Side-chain swaps in a nanobody against a DUF5655 protein

The target is a bacterial DUF5655 domain-containing protein.

Target sequence: MTADELMFFSPMPDALPLYEILCDRLRAECPDTILKVQQSQITFKARYGFAFVSLRRMKGCPEVFMIVSFSLSHRLESPRIALAVEPYPGRWTHHMIISEMGQIDDELLDWLREAHDFALTK

Starting nanobody, numbered sequentially along the chain: QWQLVESGGGLVQAGGSLRLSCTASGFPVSTAIMGWYRQTAGNEREWVAFIARRGGTAYADSVKGRFTISRDNAKNTVYLQMNSLKPEDTAVYYCAAWSASSPKGAHWGQGTPVTVSS

Computed backbone of the complex, before any changes:
């Protein structure tokens, strides 16, 4: 974990274990992933950005959370998705609220790997 | 079961140095993200420094270049070396730990007061 990643979480340090586990699992699934820490988000890139983490509060967020977002070529029909938008035809950006370790599971990592593979085909 | 005990606070003149210690019991410090926060009366706790499990560090802009966080796994202790101290560094300093094996948020020490006189 880099200094920039640690600083990004300084306003909500209780979310750090969630982020650390997500990064460890994503690195294992998609080892070519590069991250970029920006002012309002941490972006995960392969050829292009395929996912990001933010701390911007959405409706339904508990006190401690992070928002995990990822883009697919299709819309997921899962109650775990808090918001899905189609900013461009054929690209659906999904936003999830992550507030507990158990939510960083095989299903989420499968979606992130799919998003990673989608970004490679653009 | 998890405990953090800070020590090393005290009174020091401006420009001086002080080293804070945070000794953990109940868990290895190598398994947690460790940090220092500080608090003045009537204000929220202010972040000072983090050290990640793999040794990466981060500092608040107000202390960058003057403070150094470090870890001694054999002693199960985290340190904050504070150099070139200013009166604005006067606060109660708290050690904290965040770990995936304890998802209830941070474990906090009781704090150690630091006073920097001009």
């Amino acid at each position: 974990m880099t200094a920039d990643e640690l600083m990004f979480f300084s306003p909500m340090p209780d979310a750090l274990p969630l982020y650390e586990i997500l990064c460890d699992r994503l690195r294992a699934e998609c080892p070519d992933t590069i991250l970029k820490v920006q002012q309002s988000q941490i972006t995960f890139k392969a050829r292009y950005g395929f996912a990001f983490v933010s701390l911007r509060r959405m409706k339904g967020c508990p006190e401690v959370f992070m928002i995990v977002s990822f883009s697919l070529s299709h819309r997921l029909e899962s109650p775990r998705i808090a918001l899905a938008v189609e900013p461009y035809p054929g690209r659906w950006t999904h936003h999830m609220i992550i507030s507990e370790m158990g939510q960083i599971d095989d299903e989420l990592l499968d979606w992130l790997r799919e998003a990673h593979d989608f970004a490679l085909t653009k | 079961q998890w405990q953090l005990v800070e020590s090393g606070g005290g009174l020091v003149q401006a420009g001086g140095s002080l080293r804070l210690s945070c000794t953990a019991s109940g868990f290895p410090v190598s398994t947690a993200i460790m940090g220092w926060y500080r608090q003045t009366a009537g204000n929220e706790r202010e972040w000072v420094a983090f050290i990640a499990r793999r040794g990466g560090t981060a500092y608040a802009d107000s202390v960058k270049g003057r403070f150094t966080i470090s870890r001694d796994n054999a002693k199960n202790t985290v340190y904050l070396q504070m150099n070139s101290l200013k009166p604005e560094d006067t606060a109660v300093y708290y050690c904290a730990a965040w770990s995936a094996s304890s998802p209830k948020g941070a474990h906090w020490g009781q704090g150690t007061p630091v006073t920097v006189s001009s």

All structures and binding changes here are computed predictions, and none has been confirmed by measurement.

Trial 1. Is Y59->M/S101->L in the nanobody a good idea or a bad idea for binding?

Result: A good idea; predicted affinity rises, and this variant becomes the current lead. Binder position 59, in CDR2, only grazes target M7 as either tyrosine or methionine. Binder position 101, in CDR3, has no lasting contact before or after. The contacts do not explain the gain, and neither swap can be credited alone.

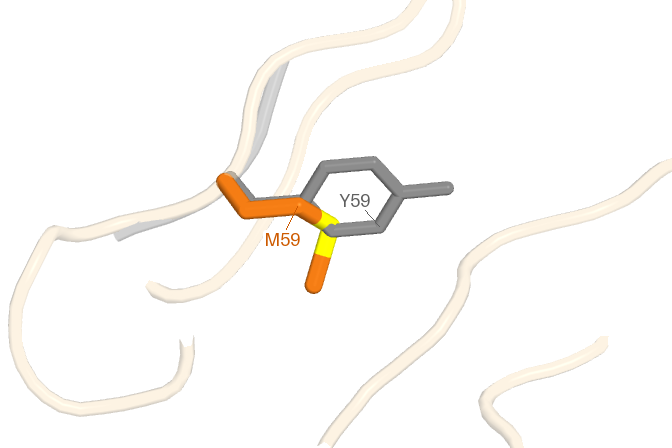
Y59->M has no target residue near enough to draw; close-ups show the old side chain in gray, the new one in orange and target residues in blue. Throughout, dashed lines are the polar contacts of just the one model drawn; the discussion ignores those that don't recur across predictions.

Trial 2. If A52->Y/R53->K were made, would you expect a stronger or weaker binder?

Result: Much weaker, by prediction. In the current lead's CDR2, A52 rests on target L6, while R53 forms salt bridges with target E20 and D24. The variant cannot be placed reliably on the target. Tyrosine may be too bulky, or lysine may fail to reproduce arginine's reach despite keeping the charge.

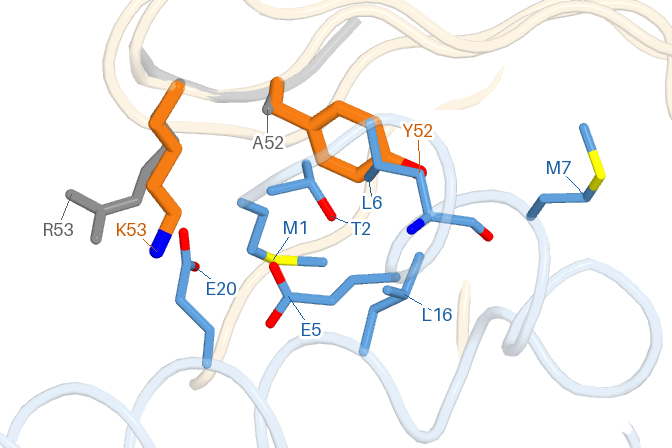
A52->Y/R53->K is laid onto the earlier design's pose, near target residues including L6, L16 and E20.

Trial 3. What is A52->M likely to do to binding?

Result: Likely diminish it sharply. This time binder R53 is left alone, yet no convincing bound arrangement emerges. Alanine's methyl group fits against target L6, and the space there probably cannot take a side chain as large as methionine or tyrosine.

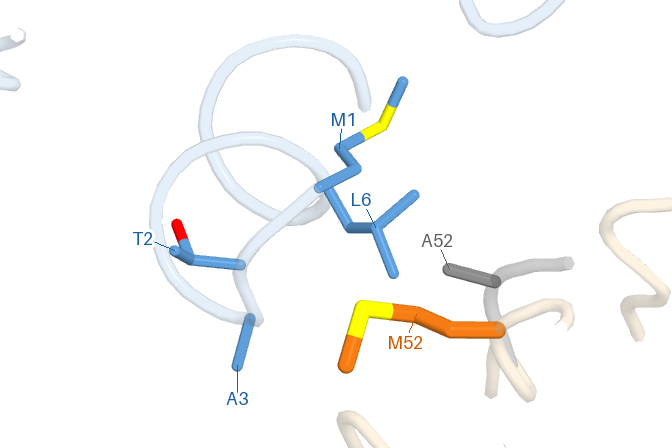
A52->M is shown with target M1, T2, A3 and L6.

Trial 4. Is A58->M a good idea or a bad idea for binding?

Result: A bad idea; predicted binding drops steeply. Binder A58, in CDR2, lies against A3 and L6 on a target helix. With methionine, the nanobody's placement becomes uncertain, which suggests that a long side chain interferes with this close approach.

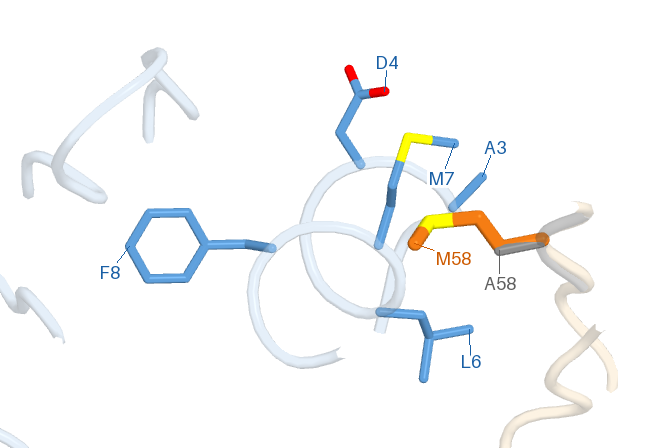
A58->M is laid onto the earlier design's pose, beside target A3, D4, L6, M7 and F8.

Trial 5. Would I33->N/F50->L make a stronger or weaker binder?

Result: A far weaker one is predicted, with no dependable model of the complex. In the current lead, I33 in CDR1 touches target L16, and F50 in CDR2 spreads across target L6, S10, P13 and L16. Asparagine brings a polar amide to this largely nonpolar patch, and leucine lacks the broad ring. Either change, or both, could be responsible.

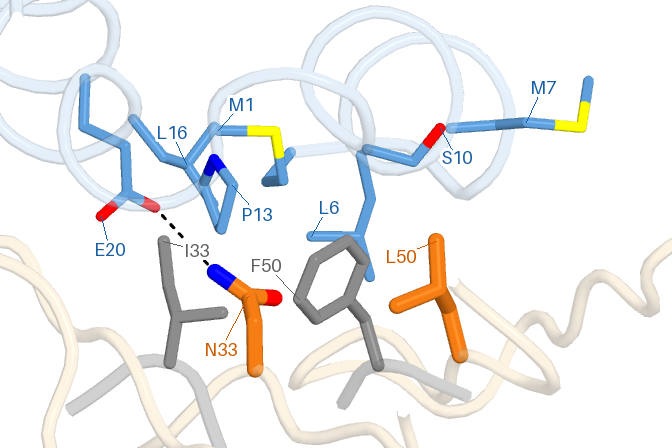
I33->N/F50->L is shown among target residues including L6, S10, P13 and L16.

Trial 6. What is F50->V likely to do to binding?

Result: Likely diminish it greatly. Valine still reaches target L6 but gives up the ring's contacts with target S10, P13 and L16. The binder's framework residue Y37 also loses its hydrogen bond to the backbone of target S10. Being hydrophobic is apparently not enough here; the side chain seems to need the size to span the patch.

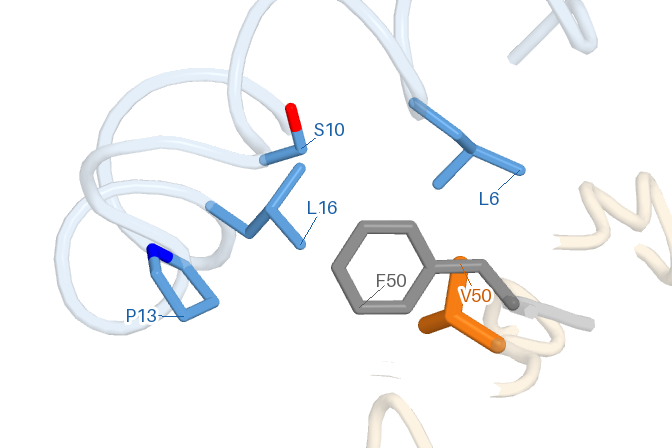
F50->V is shown with target L6, S10, P13 and L16.

Trial 7. G105->L: good idea or bad idea for binding?

Result: A good idea; predicted affinity rises substantially, and the swap joins the current lead. Glycine at this CDR3 position only brushes target D14, whereas leucine settles against target P17, L18 and M101. Covering that nonpolar surface plausibly explains the gain. Elsewhere, binder I33 gains contact with target L6, binder W98 with target L16, and binder A100 with target M101, while binder A52 slips off target L6.

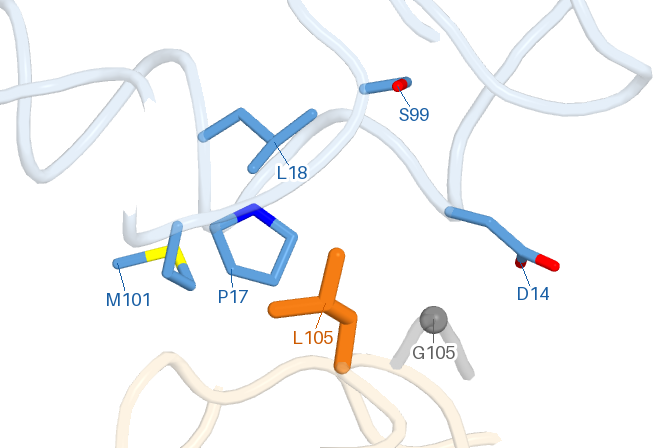
G105->L is shown with the old binder laid onto the new pose, beside target D14, P17, L18, S99 and M101.

Trial 8. If G56->T were made, would you expect a stronger or weaker binder?

Result: Stronger, by prediction, so T56 is carried forward in the current lead. Glycine at this CDR2 position hardly reaches target L6. Threonine lies against target T2 and A3, and binder A52 regains its contact with target L6. The added side chain appears to extend the interface toward the start of the target chain.

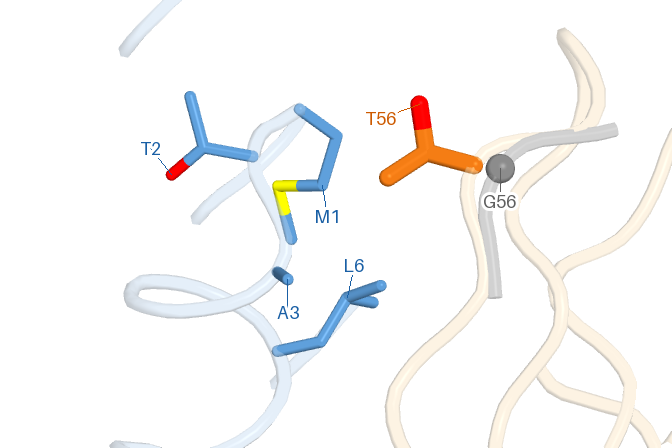
G56->T is shown with target M1, T2, A3 and L6.

Trial 9. What is W98->N likely to do to binding?

Result: Likely diminish it severely. Binder W98, in CDR3, covers target P13, D14, L16 and P17, and hydrogen bonds to D14 and the backbone of P13. Asparagine keeps the bond to D14 and still touches both prolines, but loses the rest. A new contact between binder I33 and target M1 does not compensate. The large ring's surface probably matters more than the retained hydrogen bond.

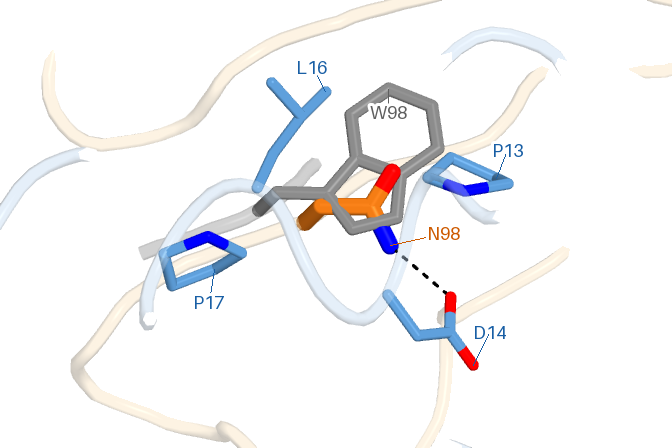
W98->N is shown with target P13, D14, L16 and P17.

Trial 10. Is W98->F a good idea or a bad idea for binding?

Result: Neither, really. Predicted binding holds steady, and the current lead keeps W98. Phenylalanine sits on target P13, D14 and P17, without tryptophan's hydrogen bonds or its contact with target L16. Set beside the asparagine result, this suggests that an aromatic face against the proline rings is what this position chiefly supplies.

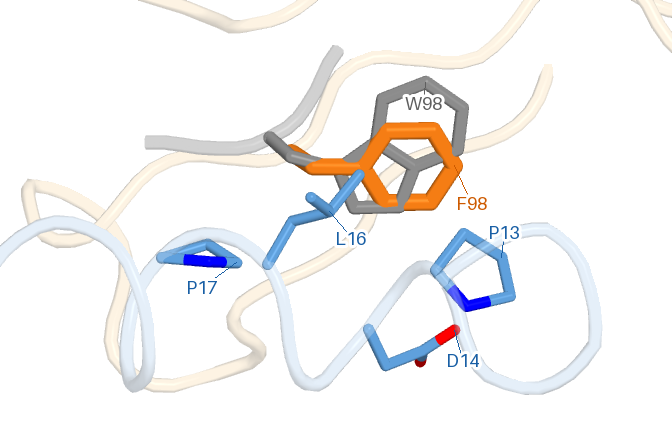
W98->F is shown with target P13, D14, L16 and P17.

Trial 11. Would A100->S make a stronger or weaker binder?

Result: Neither; modelled binding is comparable to before, and A100 stays. Alanine at this CDR3 position touches target I21 and M101, while serine keeps only I21. The side chains are similar in size, and the added hydroxyl and lost contact seem to matter little.

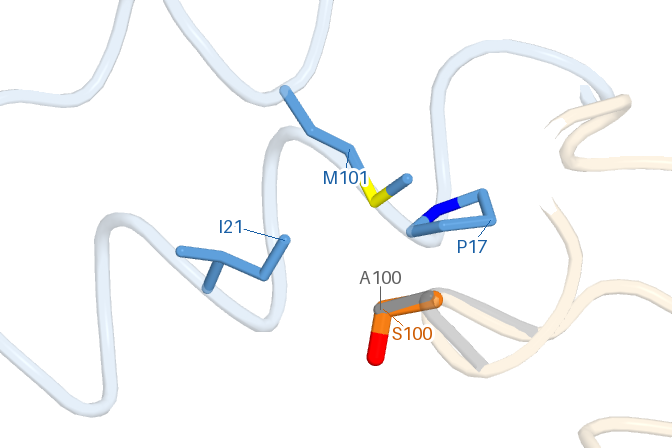
A100->S is shown with target P17, I21 and M101.

Trial 12. What is F50->K/S99->K likely to do to binding?

Result: Likely diminish it greatly, and no trustworthy bound structure is found. Binder F50 covers target L6, S10, P13 and L16, whereas binder S99, in CDR3, only skims target P17. Putting a charge in the ring's mostly nonpolar surroundings is a plausible cause, consistent with the cost of removing that ring in trial 6. Still, the effect of S99->K is not separated out.

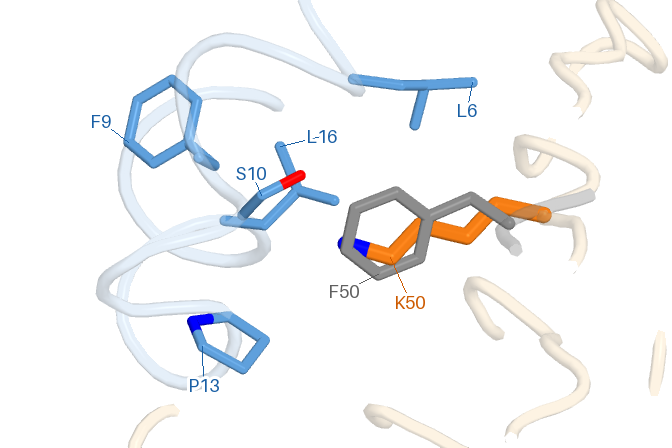
F50->K is shown with target L6, F9, S10, P13 and L16.

Trial 13. A58->W: good idea or bad idea for binding?

Result: A bad idea; computed binding falls a long way. Where alanine fits against target A3 and L6, tryptophan leaves the nanobody without a reliable position on the target. As with methionine, the likely difficulty is too much side chain for the available room.

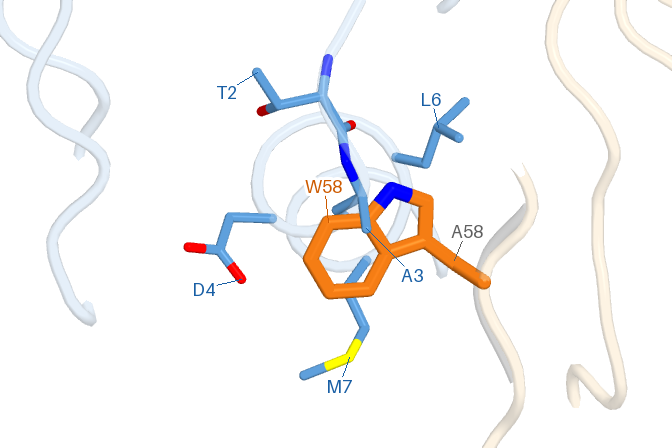
A58->W is laid onto the earlier design's pose, beside target T2, A3, D4, L6 and M7.

Trial 14. If W98->L/L105->P were made, would you expect a stronger or weaker binder?

Result: Weaker, by prediction. Binder L98 still touches target P13, L16 and P17, but loses target D14 and the hydrogen bonds. Binder P105 meets target D14 in place of the nonpolar P17, L18 and M101, and binder F50 loses target P13. Reduced hydrophobic coverage could explain the decline, and proline may also constrain CDR3, but the swaps cannot be judged separately.

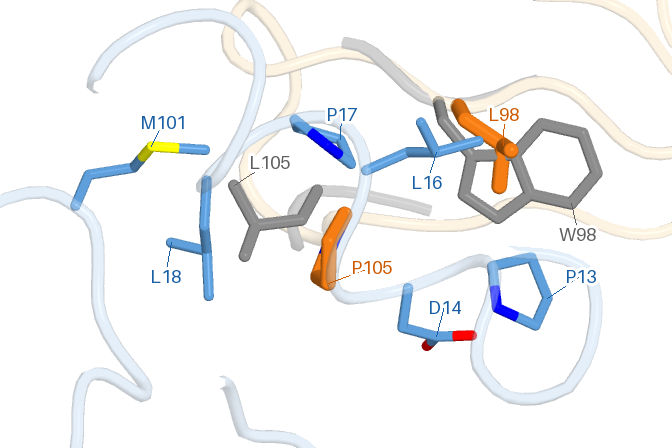
W98->L/L105->P is shown with target P13, D14, L16, P17, L18 and M101.

Trial 15. What is I33->S likely to do to binding?

Result: Likely diminish it. In the current lead, I33 nestles against target L6 and L16, while the smaller, polar serine makes no consistent contact. Binder T56 gains a hydrogen bond to the backbone of target M1, and binder A58 reaches target M7, but these apparently cannot replace the packing against the leucines.

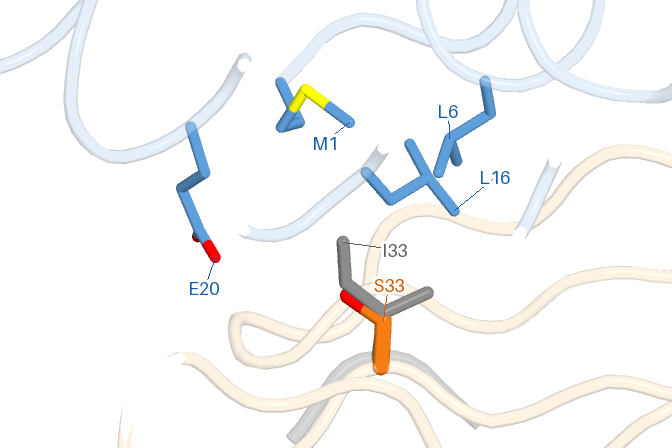
I33->S is shown with target M1, L6, L16 and E20.

Trial 16. Is A58->V a good idea or a bad idea for binding?

Result: Neither, really. Predicted binding is about the same, so A58 stays. Valine keeps target A3 and L6 and adds M7, and binder W108 gains a hydrogen bond to target D14. Meanwhile, binder A52 loses target L6 and binder T56 loses target T2. A modest increase in size seems to fit, with gains and losses roughly cancelling.

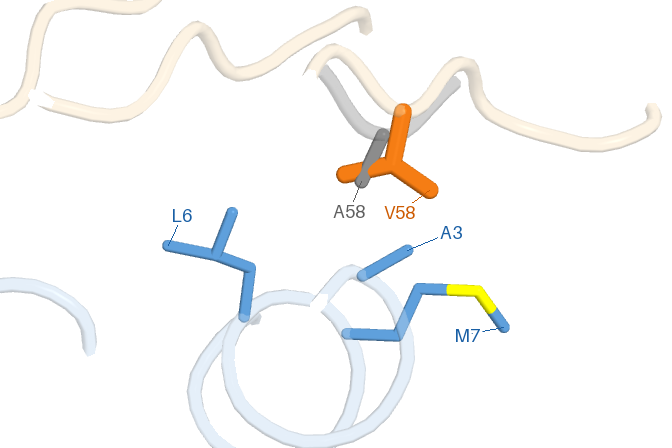
A58->V is shown with target A3, L6 and M7.

Trial 17. Would L105->F make a stronger or weaker binder?

Result: Neither; expected binding is comparable, and the current lead keeps L105. Phenylalanine covers target P17, L18 and M101 just as leucine does, although binder W98 loses target L16 and its hydrogen bond to the backbone of target P13. This patch appears to accept a sizeable hydrophobic side chain, whether aliphatic or aromatic.

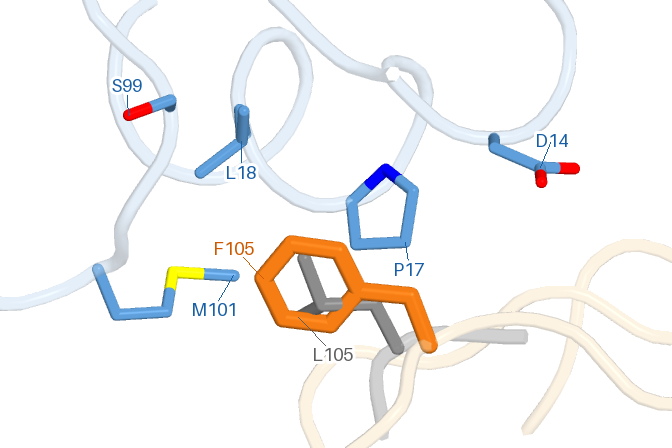
L105->F is shown with target D14, P17, L18, S99 and M101.

Trial 18. What is A58->L likely to do to binding?

Result: Likely diminish it, so the swap is not kept. Leucine touches target A3 and L6 as alanine does, and binder W108 gains a hydrogen bond to target D14. However, binder A52 parts from target L6, and binder T56 from both target T2 and A3. Leucine probably props its CDR2 neighbours away from the target, fitting a size limit near valine.

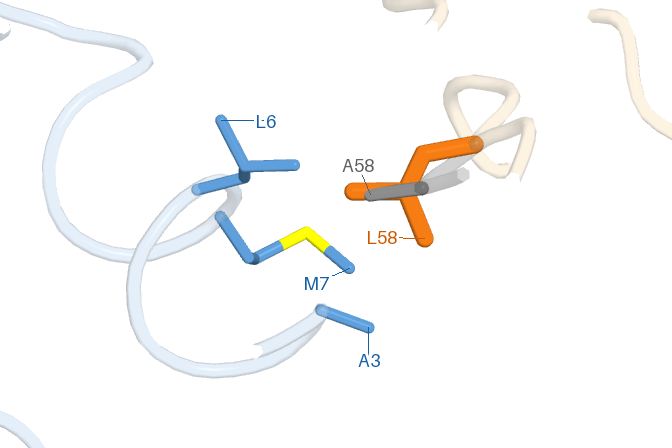
A58->L is shown with target A3, L6 and M7.

The best design overall is the one from trial 8, which carries G56->T/Y59->M/S101->L/G105->L. It is predicted to bind far better than the start, with a confidently modelled interface.

Final sequence: QWQLVESGGGLVQAGGSLRLSCTASGFPVSTAIMGWYRQTAGNEREWVAFIARRGTTAMADSVKGRFTISRDNAKNTVYLQMNSLKPEDTAVYYCAAWSALSPKLAHWGQGTPVTVSS

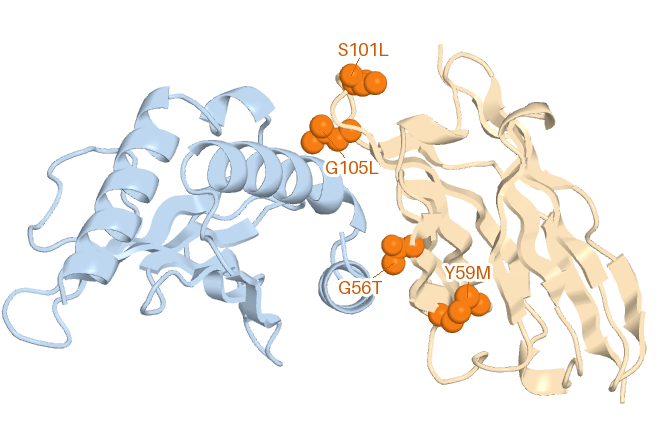
The whole final complex is shown with the target in pale blue, the binder in pale orange and the side chains that differ from the start as orange spheres.

Against this target, the predictions favor broad hydrophobic coverage of a mostly helical surface. At the centre, they favor binder F50 across target L6, S10, P13 and L16, a nonpolar side chain such as isoleucine at binder position 33, and tryptophan or phenylalanine at binder position 98 over the target's prolines. Leucine or phenylalanine at binder position 105 extends the coverage to target P17, L18 and M101.

Near the start of the target chain, they favor compact binder residues: alanine at 52, threonine at 56, and alanine or valine at 58. Alanine and serine serve about equally at binder position 100. The best design also keeps R53 paired with target E20 and D24, framework Y37 and W47 against target M7, S10 and P13, and A106 against target D14, though no trial isolates their value. Its M59 and L101 are favored as a pair, for reasons the contacts do not show.

The predictions argue against long or bulky side chains at binder positions 52 and 58, against small or polar replacements at 33, 50 and 98, and against leaving the nonpolar patch opposite 105 uncovered.